# Fitting a minibinder to a Sulfobacillus VOC family protein

A cysteine sits on a helix at this site, flanked by alanine, leucine and glycine, with charged side chains farther out. The target is a VOC family virulence protein from Sulfobacillus, possibly one domain of it, and a 65-residue minibinder lays its β-sheet against this surface. The structures and binding effects described here may be plausible, but all are computed and none measured.

Target: MTPKNVDHLVLEVRDMEKSLAFYCGLLGLPAERLDLFQQGQAPFVSVRAGTTLVDLFPSDNPSAGPPHFCVEFSDPIEEIIAALKAHGIDPGKPKPRFGARGTGLSVYVYDPDGHQVEIRTYHA

Starting binder: MKYLVIMFYKDGSKRKIFTERELRRFLRKNFSEEKAREIMKKLREGKIVLAKSKAGFYVLIMRLN

The predicted pose of the binder on its target:
Amino acid sequence: MTPKNVDHLVLEVRDMEKSLAFYCGLLGLPAERLDLFQQGQAPFVSVRAGTTLVDLFPSDNPSAGPPHFCVEFSDPIEEIIAALKAHGIDPGKPKPRFGARGTGLSVYVYDPDGHQVEIRTYHA
Amino acid sequence: MKYLVIMFYKDGSKRKIFTERELRRFLRKNFSEEKAREIMKKLREGKIVLAKSKAGFYVLIMRLN
């Protein structure tokens, strides 16, 4: 068998509008299948990070999900921090972390359901 | 006061930051007068709005700080 990529991961979410505001609004991830979901023809909405989907599955009692997951951004860390602060989020001091492309700078935020999202950049 | 507006089209999405004046113009163009008033009421209450436009695309609207 020949592995290629992480195809998707699944998060349970209590309030789709709040989750879309976080993933699409704050983080800039494009949504997929939103129209089908709103029409009752799909059970969830996906948001896209490159070749990987994050599936936002509605639940009245969301599971904890992964301890965290990471999204890579192409922006300088200072611009990431400024964008987060403009949305009322102070992510704290960036930290160097090992990741898929070596050491990069990371900050950590929480989505509306308490899922921890690592925001990472390799931009100098 | 600024507002983030995301328009979800079949082939992708657009995002824009509007002033209140620009948002009211956008709502008048894309929604009925009654729906536009309901949207503005929810936004003043601090709610995030997801609504279907007259043309059929979905719009996410939220107030920024």

Each step changes the template, the best binder so far, and is judged against it.

## The sheet face and the binder's tail

Step 1. What follows from Phe8Tyr in strand 1 and Leu60Trp in strand 4?

Prediction: The pair is expected to hurt badly. In the template, Phe8 rests on target Cys24, Ala31 and Leu34, and Leu60 on target Leu20 and Ala21. The variant has no dependable placement. A hydroxyl or a bulky indole may fit these nonpolar spots poorly.

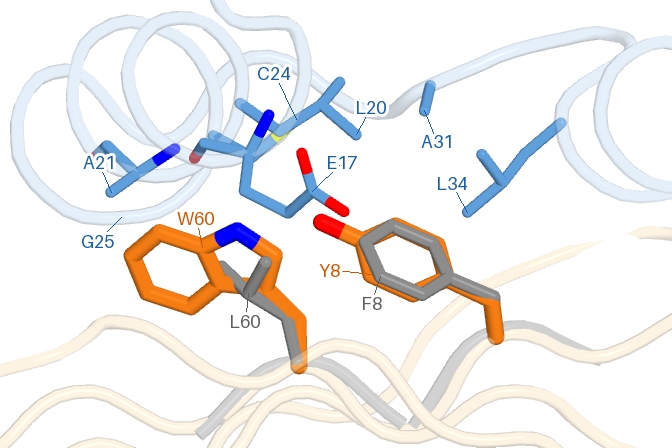
Phe8Tyr and Leu60Trp laid onto the template's pose near target Leu20, Ala21, Cys24 and Leu34, with old side chains gray, new ones orange and target residues blue. Here and below, any dashes link polar atoms that lie close in one sampled model; a bond that most other predictions lack is treated as absent in the text.

Step 2. How does Arg15Asp in strand 2 fare with Leu64Lys in the tail?

Prediction: The combination is computed to be very unfavorable. Arg15 hydrogen-bonds to the backbone of target Gly25, while Leu64 only grazes target His87. The variant's position is uncertain, but a short carboxylate cannot replace arginine as a donor, making Asp15 the likelier cause.

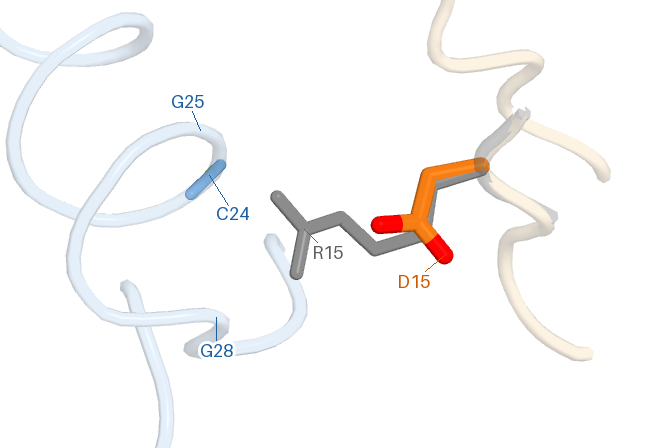
Arg15Asp laid onto the template's pose beside target Cys24, Gly25 and Gly28.

Step 3. What about Tyr58Asp and Met62Phe, both in strand 4?

Prediction: Together they are expected to hurt. Tyr58 lies against target Asp35 and Gln38, and Met62 against target Ala21. No clear binding arrangement emerges. Asp58 might repel Asp35, though the phenylalanine could also contribute.

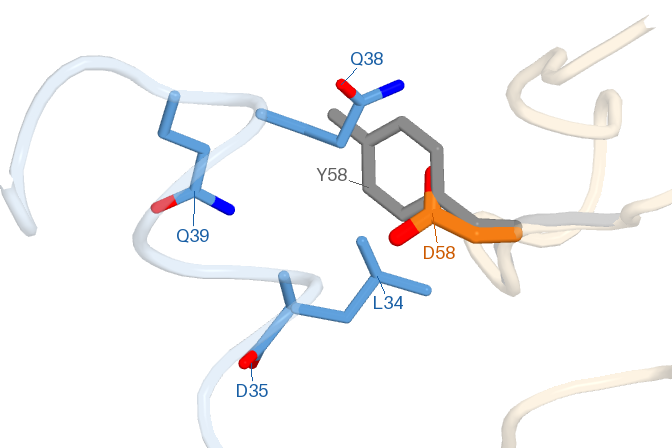
Tyr58Asp near target Leu34, Asp35, Gln38 and Gln39.

Step 4. What do Ile6Asp and Phe8Tyr do in strand 1?

Prediction: They are expected to hurt severely. Ile6 and Phe8 both cover target Cys24, and the variant cannot be placed reliably. Burying polar groups there is probably costly. Tyr8 again has a partner, so its own effect is unknown.

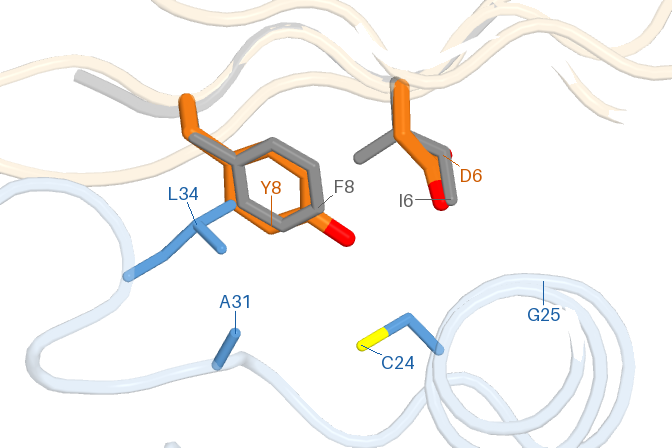
Ile6Asp and Phe8Tyr laid onto the template's pose near target Cys24, Gly25, Ala31 and Leu34.

Step 5. How do Leu4Asp in strand 1 and Asn65Ile at the chain's end fare?

Prediction: The result is computed to be unfavorable. Leu4 covers target Gly25, and Asn65 just brushes target Ala86. The new contacts are unresolved. Glycine lets a partner approach the helix closely, where a charge would plausibly lose water without compensation.

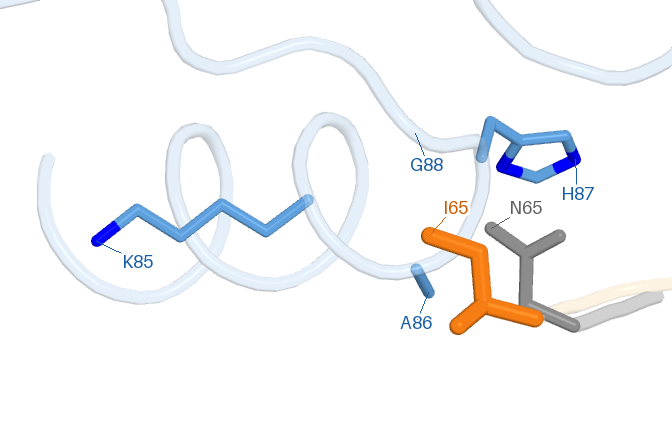
Asn65Ile beside target Ala86, His87 and Gly88.

Step 6. What does the loop change Ile48Lys do alone?

Prediction: It is expected to hurt greatly. Ile48 sits against target Glu17, Lys18 and Ala21, whereas the lysine variant finds no convincing pose. Long charged residues have nonpolar stems, and isoleucine probably packs on these. Lysine might pair with Glu17, but it also brings a like charge toward Lys18.

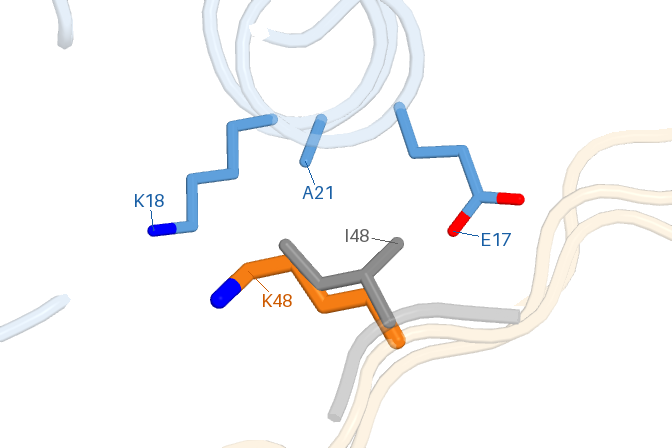
Ile48Lys beside target Glu17, Lys18 and Ala21.

Step 7. What comes of Tyr58Phe with Asn65Phe?

Prediction: This pairing is computed to be unfavorable. Position 58 keeps a ring but loses its hydroxyl near target Asp35 and Gln38, and a large hydrophobe replaces the asparagine by target Ala86. With no trustworthy model of the complex, either loss of polarity could be responsible.

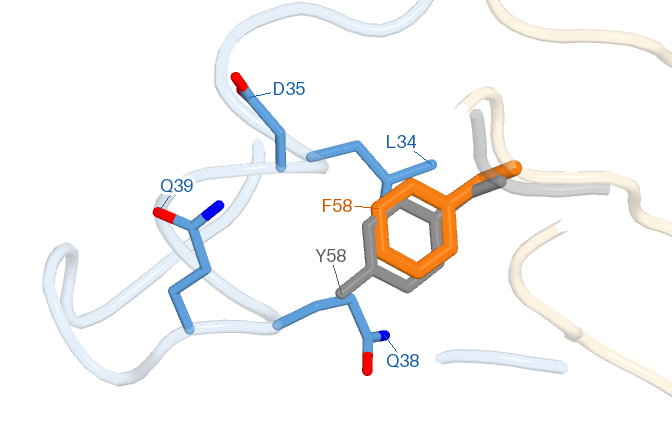
Tyr58Phe near target Leu34, Asp35, Gln38 and Gln39.

Step 8. And Tyr58Phe with Leu60Asp?

Prediction: These changes are expected to hurt badly. The variant's placement is again uncertain. Asp60 substitutes a charge for the leucine covering target Leu20 and Ala21, which plausibly explains why the drop exceeds that of step 7.

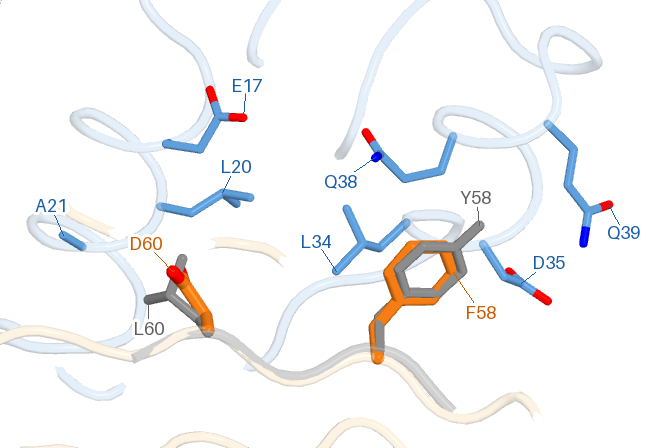
Tyr58Phe and Leu60Asp laid onto the template's pose near target Leu20, Ala21, Asp35 and Gln38.

Step 9. What is the effect of Leu4Pro with Leu60Ile?

Prediction: It is computed to be strongly unfavorable. The leucines meet target Gly25, Leu20 and Ala21, and their replacements give no reliable complex. Proline lacks a backbone NH and may disrupt strand 1, so this says little about isoleucine at 60.

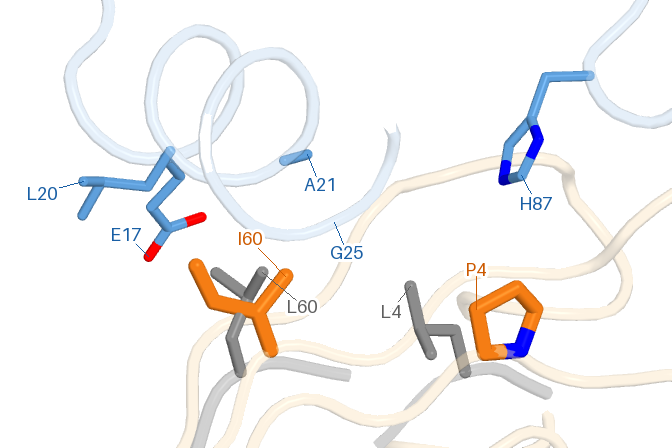
Leu4Pro and Leu60Ile near target Leu20, Ala21 and Gly25.

Step 10. What does Leu64Arg do by itself?

Prediction: It is expected to make little difference and is not kept. Arginine, like leucine, only skims target His87. Elsewhere, binder Arg15 gains a hydrogen bond to the backbone of target Cys24, and binder Leu60 slips off target Ala21. Position 64 seems to tolerate positive charge, which strengthens the case against Asp15 in step 2.

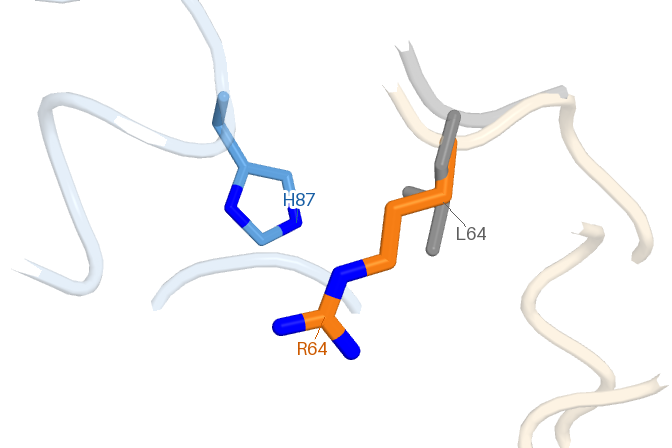
Leu64Arg beside target His87.

## Strands 1 and 2 and the target loop

Step 11. How do the conservative changes Phe8Leu and Arg15Lys fare?

Prediction: They are expected to hurt. No firm pose shows what replaces the old contacts. Leucine may span target Cys24, Ala31 and Leu34 less fully than a ring, and lysine may be a poorer donor to the backbone of target Gly25.

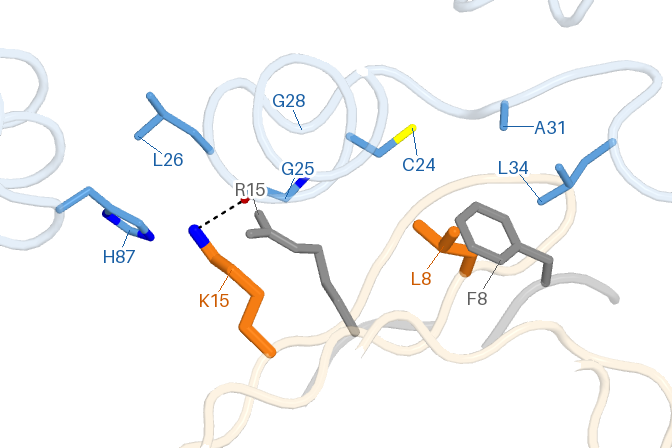
Phe8Leu and Arg15Lys near target Cys24, Gly25, Ala31 and Leu34.

Step 12. What does Ser13Gln do in strand 2?

Prediction: The change is computed to be favorable and enters the template. Ser13 has no lasting contact with the target. Gln13 packs against target Pro30 and hydrogen-bonds to the backbone of target Ala31, although binder Leu60 loses touch with target Ala21. The longer side chain apparently brings an amide within reach of the loop's backbone.

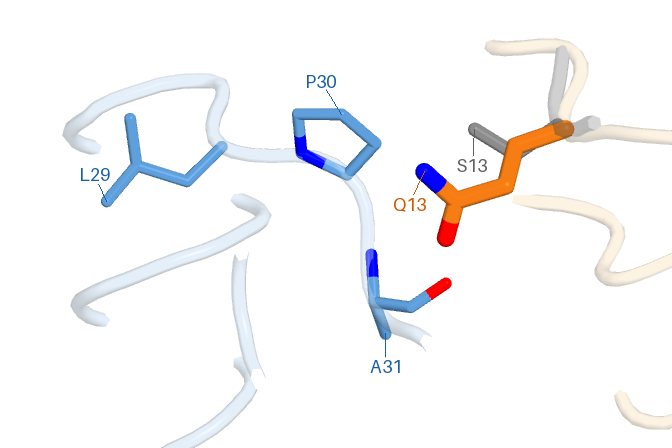
Ser13Gln beside target Leu29, Pro30 and Ala31.

## Around target His87 and across the sheet

Step 13. What follows from Lys52Arg in strand 3 and Met62Tyr?

Prediction: The pair is expected to help, and both are carried forward. Neither lysine nor arginine at 52 steadily touches the target. Met62 now lies on target Ala21 and Gly25. Tyr62 keeps that packing, adds hydrogen bonds to the backbone of target Ala21 and Leu26, and both packs against and hydrogen-bonds to target His87. Binder Leu60 also regains Ala21. A ring with a hydroxyl seems suited to bridging these helices, though tyrosine is never tested alone.

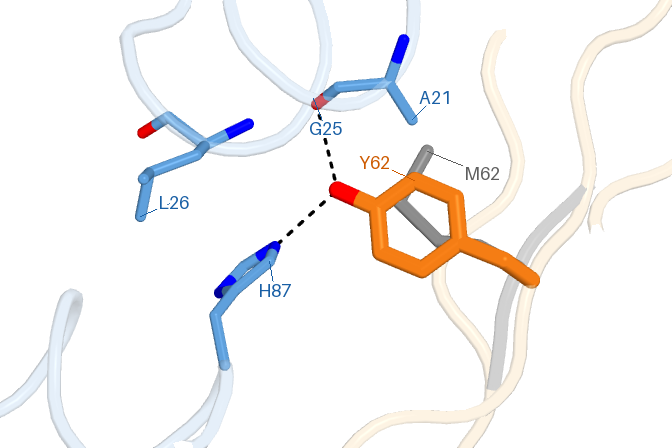
Met62Tyr among target Ala21, Gly25, Leu26 and His87.

Step 14. How do Tyr58His and Leu64Tyr fare?

Prediction: The outcome is computed to be about neutral, so the template stays. His58 keeps the packing on target Asp35 and Gln38 and adds a hydrogen bond to Asp35. Tyr64 rests on target His87, as Leu64 now does. Binder Gln13 gains a backbone partner in target Leu29, and binder Leu60 reaches target Glu17. However, binder Tyr62 leaves target Gly25, and binder Asn65 loses the backbone bond it has formed with target Ala86. Gains and losses may cancel.

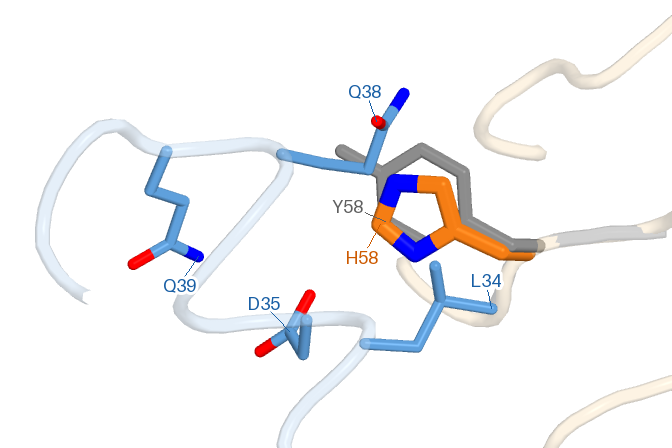
Tyr58His near target Leu34, Asp35, Gln38 and Gln39.

Step 15. What comes of Ile6Val with Asn65Gln?

Prediction: This is expected to help, and both changes join the template. Val6 only brushes target Cys24 and Gly25, where Ile6 packs on Cys24. Gln65 keeps the backbone bond to target Ala86 and adds packing on target Gly88. Binder Gln13 gains a hydrogen bond to the backbone of target Leu29, while binder Arg15 gains one to that of target Leu26 and settles against Gly25. The smaller valine may let strand 2 approach, but the credit cannot be divided.

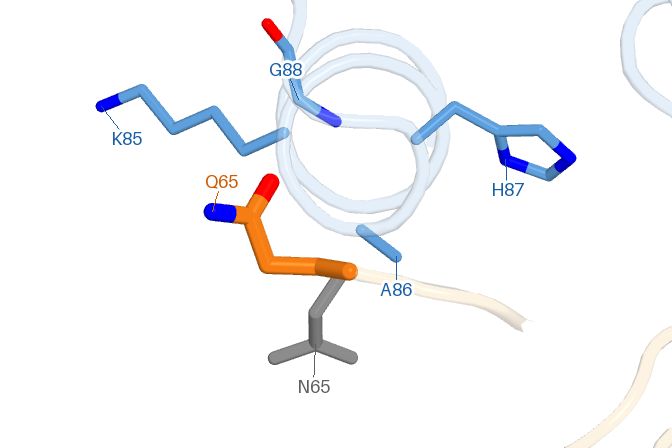
Asn65Gln beside target Ala86, His87 and Gly88.

Step 16. What do Val6Met and Gln13Trp do?

Prediction: They are computed to be very unfavorable and are dropped. Met6 packs on target Cys24 and Gly25 more fully than valine. Trp13 still touches target Pro30 but gives up the hydrogen bonds to the backbone of target Leu29 and Ala31, and binder Arg15 loses contact with target Gly28. Extra bulk apparently cannot replace those polar links.

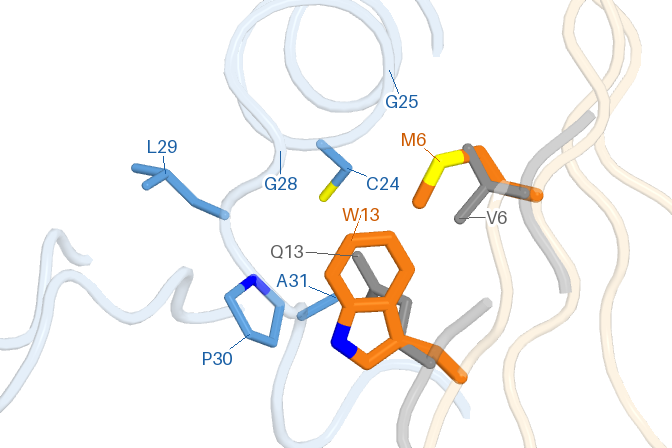
Val6Met and Gln13Trp near target Cys24, Gly25, Leu29, Pro30 and Ala31.

## The whole interface

The best design comes from step 15 and carries Ile6Val, Ser13Gln, Lys52Arg, Met62Tyr and Asn65Gln. It is predicted to bind far better than the start, with a confidently modelled interface.

Final binder: MKYLVVMFYKDGQKRKIFTERELRRFLRKNFSEEKAREIMKKLREGKIVLARSKAGFYVLIYRLQ

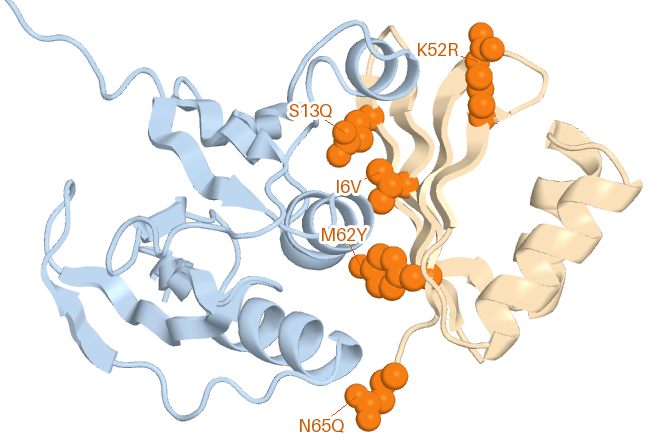
The final complex, with the target pale blue, the binder pale orange and side chains that differ from the start as orange spheres.

The predictions favor a nonpolar center: binder Leu4 on target Gly25, Phe8 across target Cys24, Ala31 and Leu34, and Leu60 on target Leu20 and Ala21. Binder Ile48 covers target Glu17 and Lys18, and Leu50 meets target Glu17, Leu34 and Gln38. A modest valine suffices at binder position 6.

Around that center, they favor side chains that reach the target's backbone: Gln13 for Leu29 and Ala31, Arg15 for Gly25 and Leu26, and Tyr62 for Ala21 and Leu26, with His87 alongside. A polar ring appears to suit binder position 58 beside target Asp35. Position 64 is tolerant, and Gln65 fits by target Ala86 and Gly88.

The clearest change to avoid is lysine at binder position 48. On evidence from paired changes only, the predictions also disfavor aspartate at 4, 6, 15, 58 or 60, proline at 4, tyrosine at 8, and tryptophan at 13 or 60.